# Side-chain swaps in a nanobody designed against ribosomal protein bL21

The target was large ribosomal subunit protein bL21: MYVIVEINGQQFKAEQGKKLFVHHIQNAESGAVVEFDKVLLVDNNGEVTVGVPTVEGAKVVCEVLSPLVKGDKVLVFHKKRRKGYRKLNGHRQQFTEVSIKEVIA

The starting nanobody (VHH), numbered sequentially along its chain, was: QVQLVETGGGLVQPGGSLKLSCAASGSISHFNYMGWYRQAPGKQRELVATMSSDGRTISEDSVKGRFTISRDNAKNTVYLQMNSLKPEDTAVYYCNANRYSHYARAYWGQGTQVTVSS

Here is the predicted structure of the unmutated complex.
């Protein structure tokens, strides 16, 4: 069984025992238990329930493993067409690593 | 300020039972989850069992059917009844309480040693 859960405007496939890297949760601490209840879809081995907009009573229960993880450096192009050059900038996304302890559907 | 105080640890023979207790005191009286983690020597701390404020429980598979979590909301206290204890259950057991309205906050007790040995 898996669900599609919305966390901070992004959609994730969530299955018990799997890990997610979500957008950084401010002031999260390792060992915190958090719930995400914006469940958009439940797929129970081919039996699909679609939320309108969410599936009532469904939630994903997570444990915070690493409160802050920086992602790979993302290269951002700034085109300067008048000069014929591109400017390259680095940026690193901030994430919270969570473990999915239970999916309630 | 929040303080979590664990009691009930000790030495027990395999197959025995212990009941852990953790009382929360301080200015915060409502926690979304209260529960128990454990850490064996050389291992990472792992969730054992936790209970939501509305009574929903999550337990690790290895303890299901042997450990029962309960809460007393009036006393702001969580319990862990541990039955059929095995040597593999030997660890320091930590009380954990969580509040996540605007922040994902975790509060921890000092830990209580549980030793299962013949």

All structures and effects on binding described here were inferred by computation, and none was measured.

## Y100→W

The first candidate, Y100→W in the binder's CDR3, ranked about level with the starting design, which remained the parent. Neither molecule could be placed reliably on the target, so there were no contacts by which to compare the two aromatic rings.

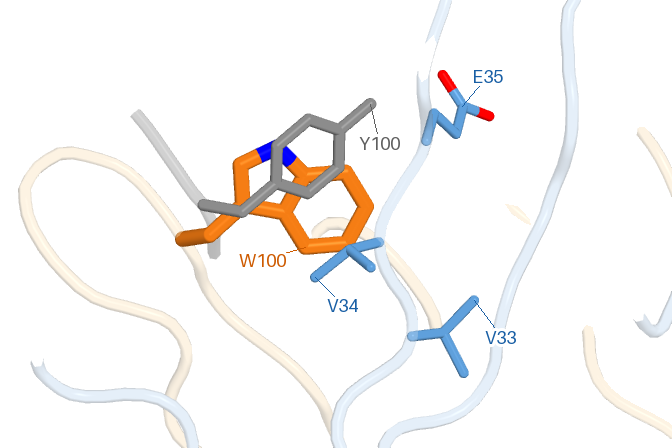
Binder swap Y100→W near target V33, V34 and E35, with the old side chain in gray, the new one in orange and target residues in blue. Each close-up shows one of several predicted models, with close polar atoms joined by dashes; a bond that most other predictions lack is treated as absent in the text.

## I58→L

The CDR2 swap I58→L ranked lower than the parent and was dropped. Leucine has the same size as isoleucine but branches farther from the backbone. With no dependable model of either complex, the setback could not be traced to a contact.

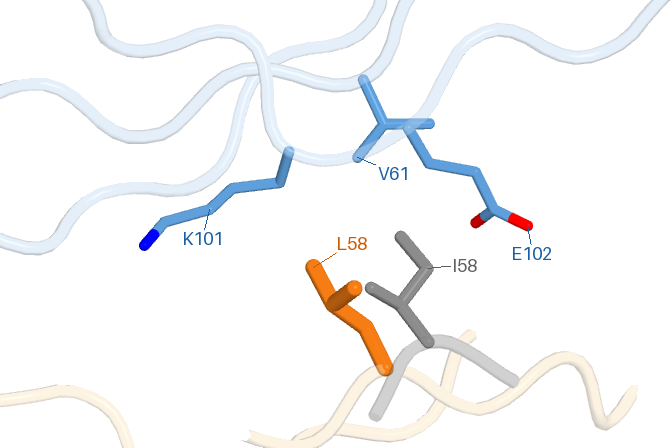
Binder swap I58→L beside target V61, K101 and E102.

## A104→H

In CDR3, A104→H came out behind in the prediction and was not kept. It exchanged a methyl group for a larger, polar ring, but the binder's position was uncertain before and after, leaving the cause unknown.

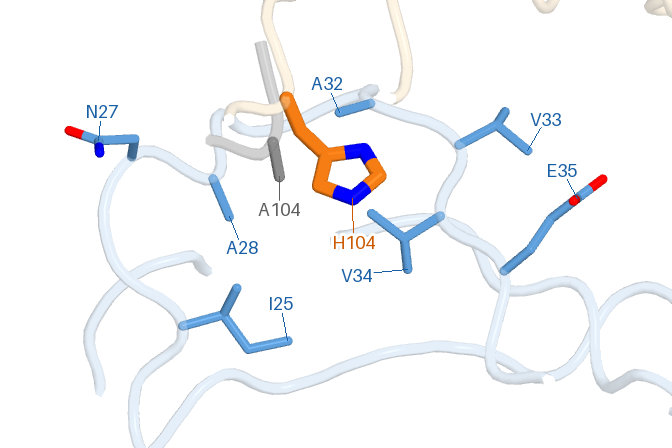
Binder swap A104→H among target residues including I25, A28, A32 and V34.

## I58→M

The swap I58→M was predicted to diminish binding, and the starting design stayed on as parent. Methionine kept this CDR2 position hydrophobic while making it longer and more flexible. Again, no trustworthy arrangement of the two chains was available to explain the result.

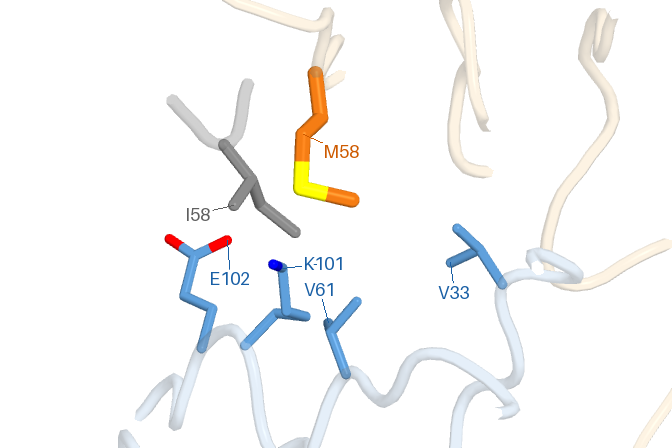
Binder swap I58→M with target V33, V61, K101 and E102.

## H102→D

The candidate carrying H102→D in CDR3 ranked far higher and became the parent. For the first time the nanobody took up a well-defined position on the target, yet its D102 made no consistent contact there. Direct interactions therefore did not explain the gain. Aspartate may have favored a loop shape that presented neighboring residues to the target, although this was only an inference.

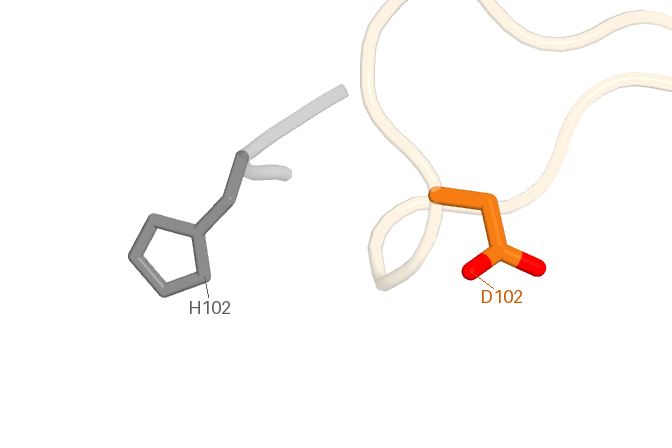
Binder swap H102→D, with the old binder laid onto the new pose and no target residue close enough to be drawn.

## Y103→S

With Y103→S, the candidate fell far behind in the prediction and was discarded. In the parent, this CDR3 tyrosine lay against target I25 and V34, two aliphatic residues well suited to an aromatic ring. Serine was probably too short and polar to cover them, and the model no longer settled on a binding position.

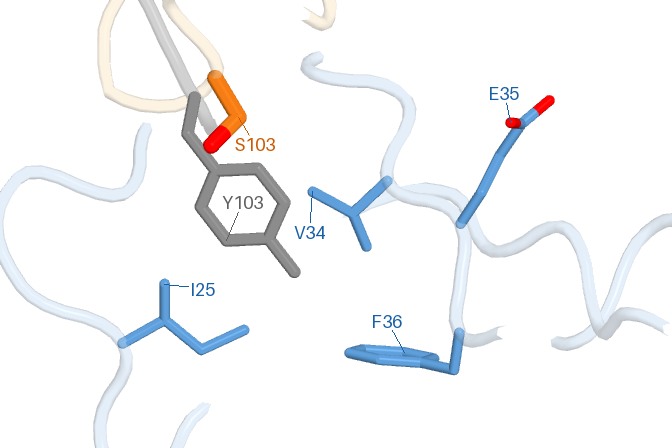
Binder swap Y103→S laid onto the earlier design's pose, near target I25, V34, E35 and F36.

## I58→D

The swap I58→D ranked far lower than the parent and was rejected. The binder's isoleucine had rested against target V61, K101 and E102, whereas the aspartate variant could not be placed with confidence. A carboxylate there would give up nonpolar contact with V61 and bring negative charge toward E102, costs that any attraction to K101 apparently did not offset.

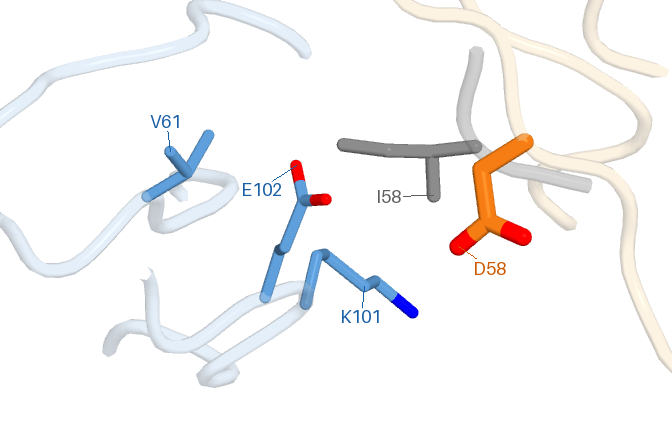
Binder swap I58→D laid onto the earlier design's pose, beside target V61, K101 and E102.

## R105→K

Predicted binding was essentially unchanged by R105→K in CDR3, so arginine was retained. It touched target N27 and E29 and formed a salt bridge with the latter, while lysine kept only the packing against E29. That the salt bridge could be lost without evident cost suggested it contributed little, at least while a long, positive side chain remained.

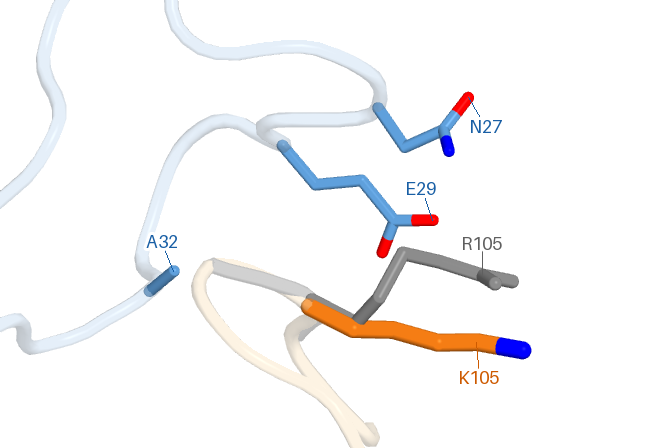
Binder swap R105→K with target N27, E29 and A32.

## R56→N

In CDR2, R56→N was predicted to diminish binding sharply and was not carried forward. The parent's arginine formed salt bridges with target E35 and E102 and leaned on target I104, despite lying near the like charge of target K59. With asparagine, the binding position became uncertain. A short, neutral amide could not reproduce those ionic pairs, which plausibly mattered more than relief from the nearby lysine.

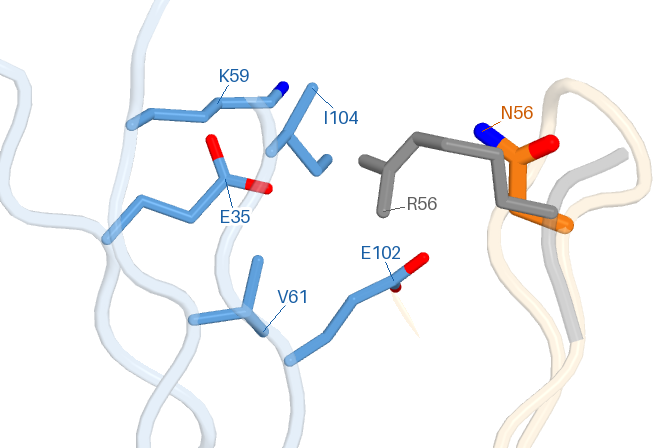
Binder swap R56→N near target E35, K59, E102 and I104.

## A104→I

The A104→I candidate came out far behind in the prediction, and the parent kept its alanine. That residue sat against target A28 and shared a backbone-to-backbone hydrogen bond with target E29. No reliable complex emerged for isoleucine. Its branched bulk may have been hard to accommodate so close to the target loop, given how CDR3 was arranged in this parent.

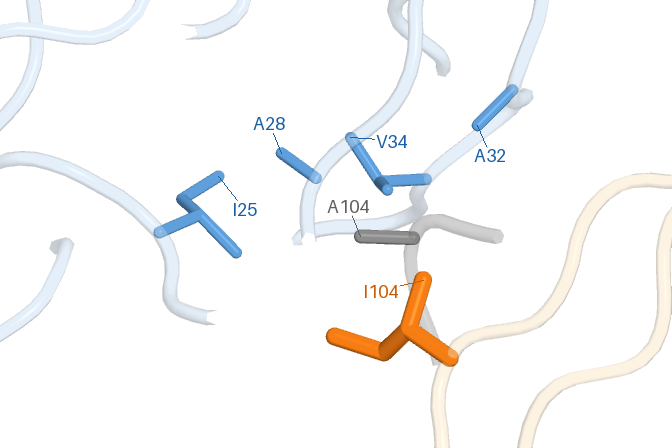
Binder swap A104→I laid onto the earlier design's pose, near target I25, A28, A32 and V34.

## I58→V

Shortening the CDR2 side chain through I58→V gave a candidate that ranked far lower and was set aside. The swap removed only one carbon from the residue lying against target V61, K101 and E102, yet the complex lost its defined geometry. Since leucine, methionine and aspartate had also trailed their respective parents, the site appeared to need isoleucine's particular length and branching as well as its hydrophobicity.

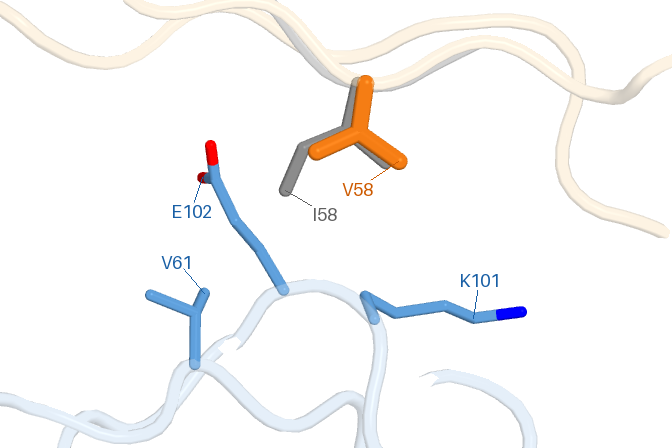
Binder swap I58→V laid onto the earlier design's pose, with target V61, K101 and E102.

## N98→S

The CDR3 swap N98→S was predicted to boost binding, and it joined H102→D in the parent. Asparagine had pressed against target A32 and V33 while hydrogen bonding to the backbone of V33. Serine gave up that packing but preserved the hydrogen bond. Nearby, binder Y100 gained both packing and a hydrogen bond with target E35. The smaller polar residue may thus have kept the backbone anchor while letting the loop settle more favorably along the target strand.

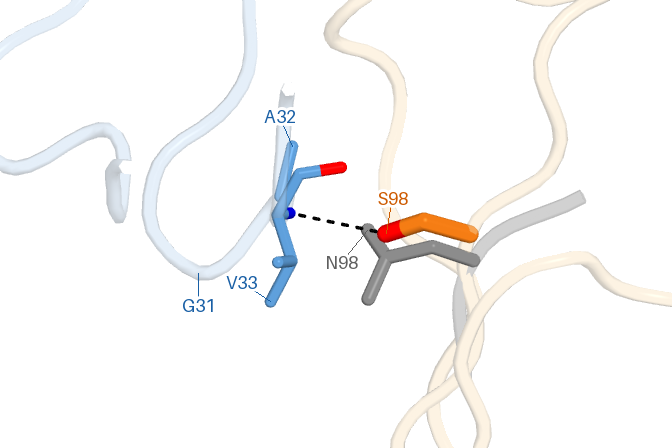
Binder swap N98→S beside target G31, A32 and V33.

## S98→K

At the same position, S98→K ranked far lower than the new parent, so serine stayed. The hydrogen bond from serine to the backbone of target V33 had no identifiable counterpart, because the lysine variant lacked a dependable placement. A long, charged side chain was probably ill suited to a site where two short, neutral ones had already reached the target's main chain.

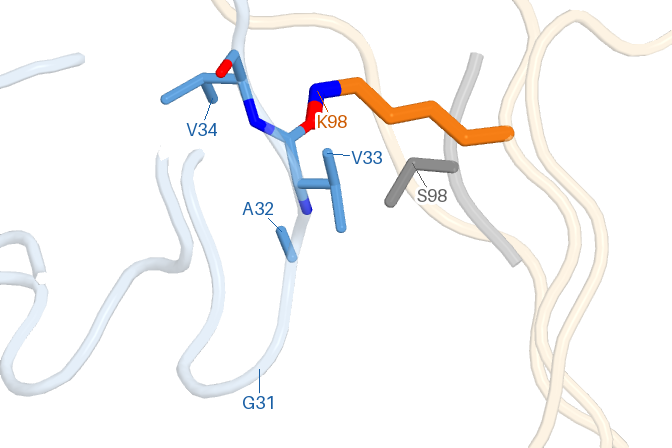
Binder swap S98→K with target G31, A32, V33 and V34.

## A104→R

A large drop in binding was predicted for A104→R, which was not adopted. The parent's alanine still touched target A28 and paired through its backbone with target E29, but with arginine the binder's position was unresolved. Like histidine earlier, arginine brought a large polar group to this position, and it may have been a poor match for the nonpolar surface around target A28.

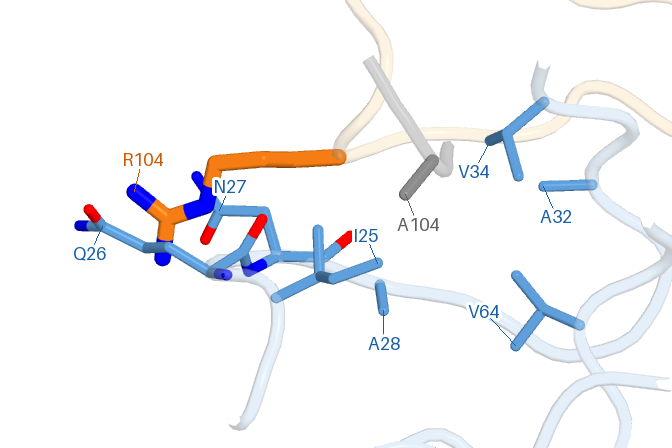
Binder swap A104→R laid onto the earlier design's pose, among target residues including I25, N27, A28 and V34.

## A104→I in the S98 parent

Applied to the parent that now carried S98, A104→I came out ahead in the prediction and was kept. Binder I104 preserved alanine's contact with target A28 and its backbone hydrogen bond with E29, while adding a backbone hydrogen bond with target N27 and reaching the hydrophobic target V34. Elsewhere, binder S98 gained contact with target A32, and binder Y100 with target V33 and V34, although binder Y103 lost contact with target I25.

The same swap had ranked far lower in a parent that differed only by having N98. Bulk alone therefore could not account for the earlier results at position 104. A reasonable inference was that serine at 98 gave the loop room to seat a larger hydrophobic residue.

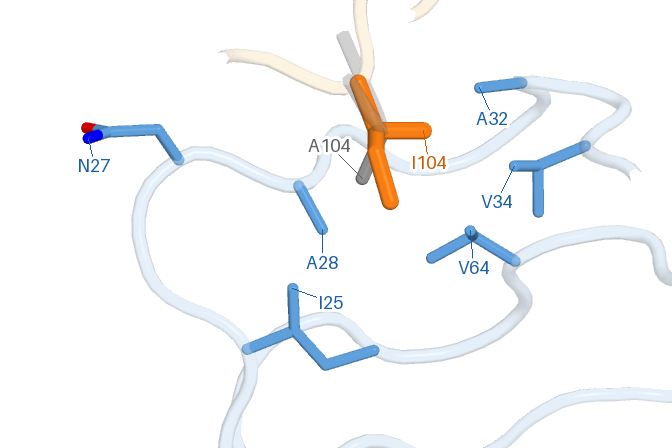
Binder swap A104→I among target I25, N27, A28, A32, V34 and V64.

## R56→Y

The R56→Y candidate ranked far lower, leaving the parent unchanged. In this parent, the CDR2 arginine formed a salt bridge with target E35, touched target I104 and lay close to target K59. Tyrosine kept the contact with target I104 and both packed against and hydrogen bonded to target E102, but the salt bridge was gone. Taken with the asparagine result, this suggested that neutral contacts could not replace a positive charge reaching E35.

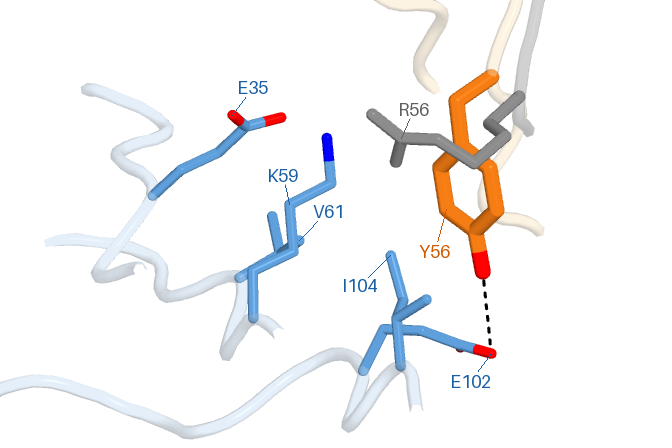
Binder swap R56→Y near target E35, K59, E102 and I104.

## H102→D/N98→S/A104→I

The best design overall carried H102→D/N98→S/A104→I, all in CDR3. It ranked far higher than the starting nanobody, and its interface was predicted with confidence.

Its sequence was: QVQLVETGGGLVQPGGSLKLSCAASGSISHFNYMGWYRQAPGKQRELVATMSSDGRTISEDSVKGRFTISRDNAKNTVYLQMNSLKPEDTAVYYCNASRYSDYIRAYWGQGTQVTVSS

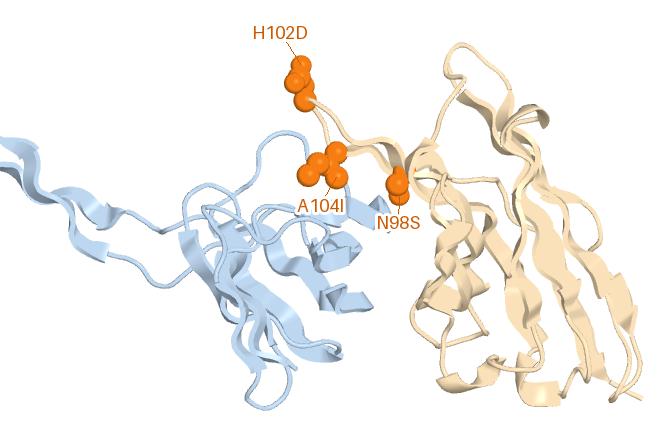
The whole final complex, with the target in pale blue, the binder in pale orange and the side chains that differ from the start as orange spheres.

## What the predictions favored against bL21

The predictions favored a CDR3 that followed the target's loop and strand from N27 to E35, held by hydrogen bonds to the target backbone and by nonpolar packing. At binder position 98, a small polar serine bonding to target V33 did best. At binder position 104, isoleucine against target A28 and V34 was preferred, but only alongside that serine. Tyrosine was strongly preferred to serine at 103, and aspartate to histidine at 102, even though the aspartate had no steady partner. Either arginine or lysine served at 105, beside target E29.

In CDR2, the predictions favored arginine at 56, paired with target E35, and specifically isoleucine at 58, against target V61, K101 and E102. The final model also showed binder Y33 and Y100 hydrogen bonding to target E35, framework Y37 to target G31 and E63, and binder N96 to target G31. Of these, only Y100 was varied, and only before a defined complex emerged, so their requirements remained open.

The swaps to avoid, by these predictions, were neutral replacements for binder R56, even conservative replacements for I58, truncation of Y103, lysine at 98, and large polar or charged residues at 104. A bulky hydrophobic residue at 104 was also disfavored while asparagine occupied 98, so those two positions were best chosen together.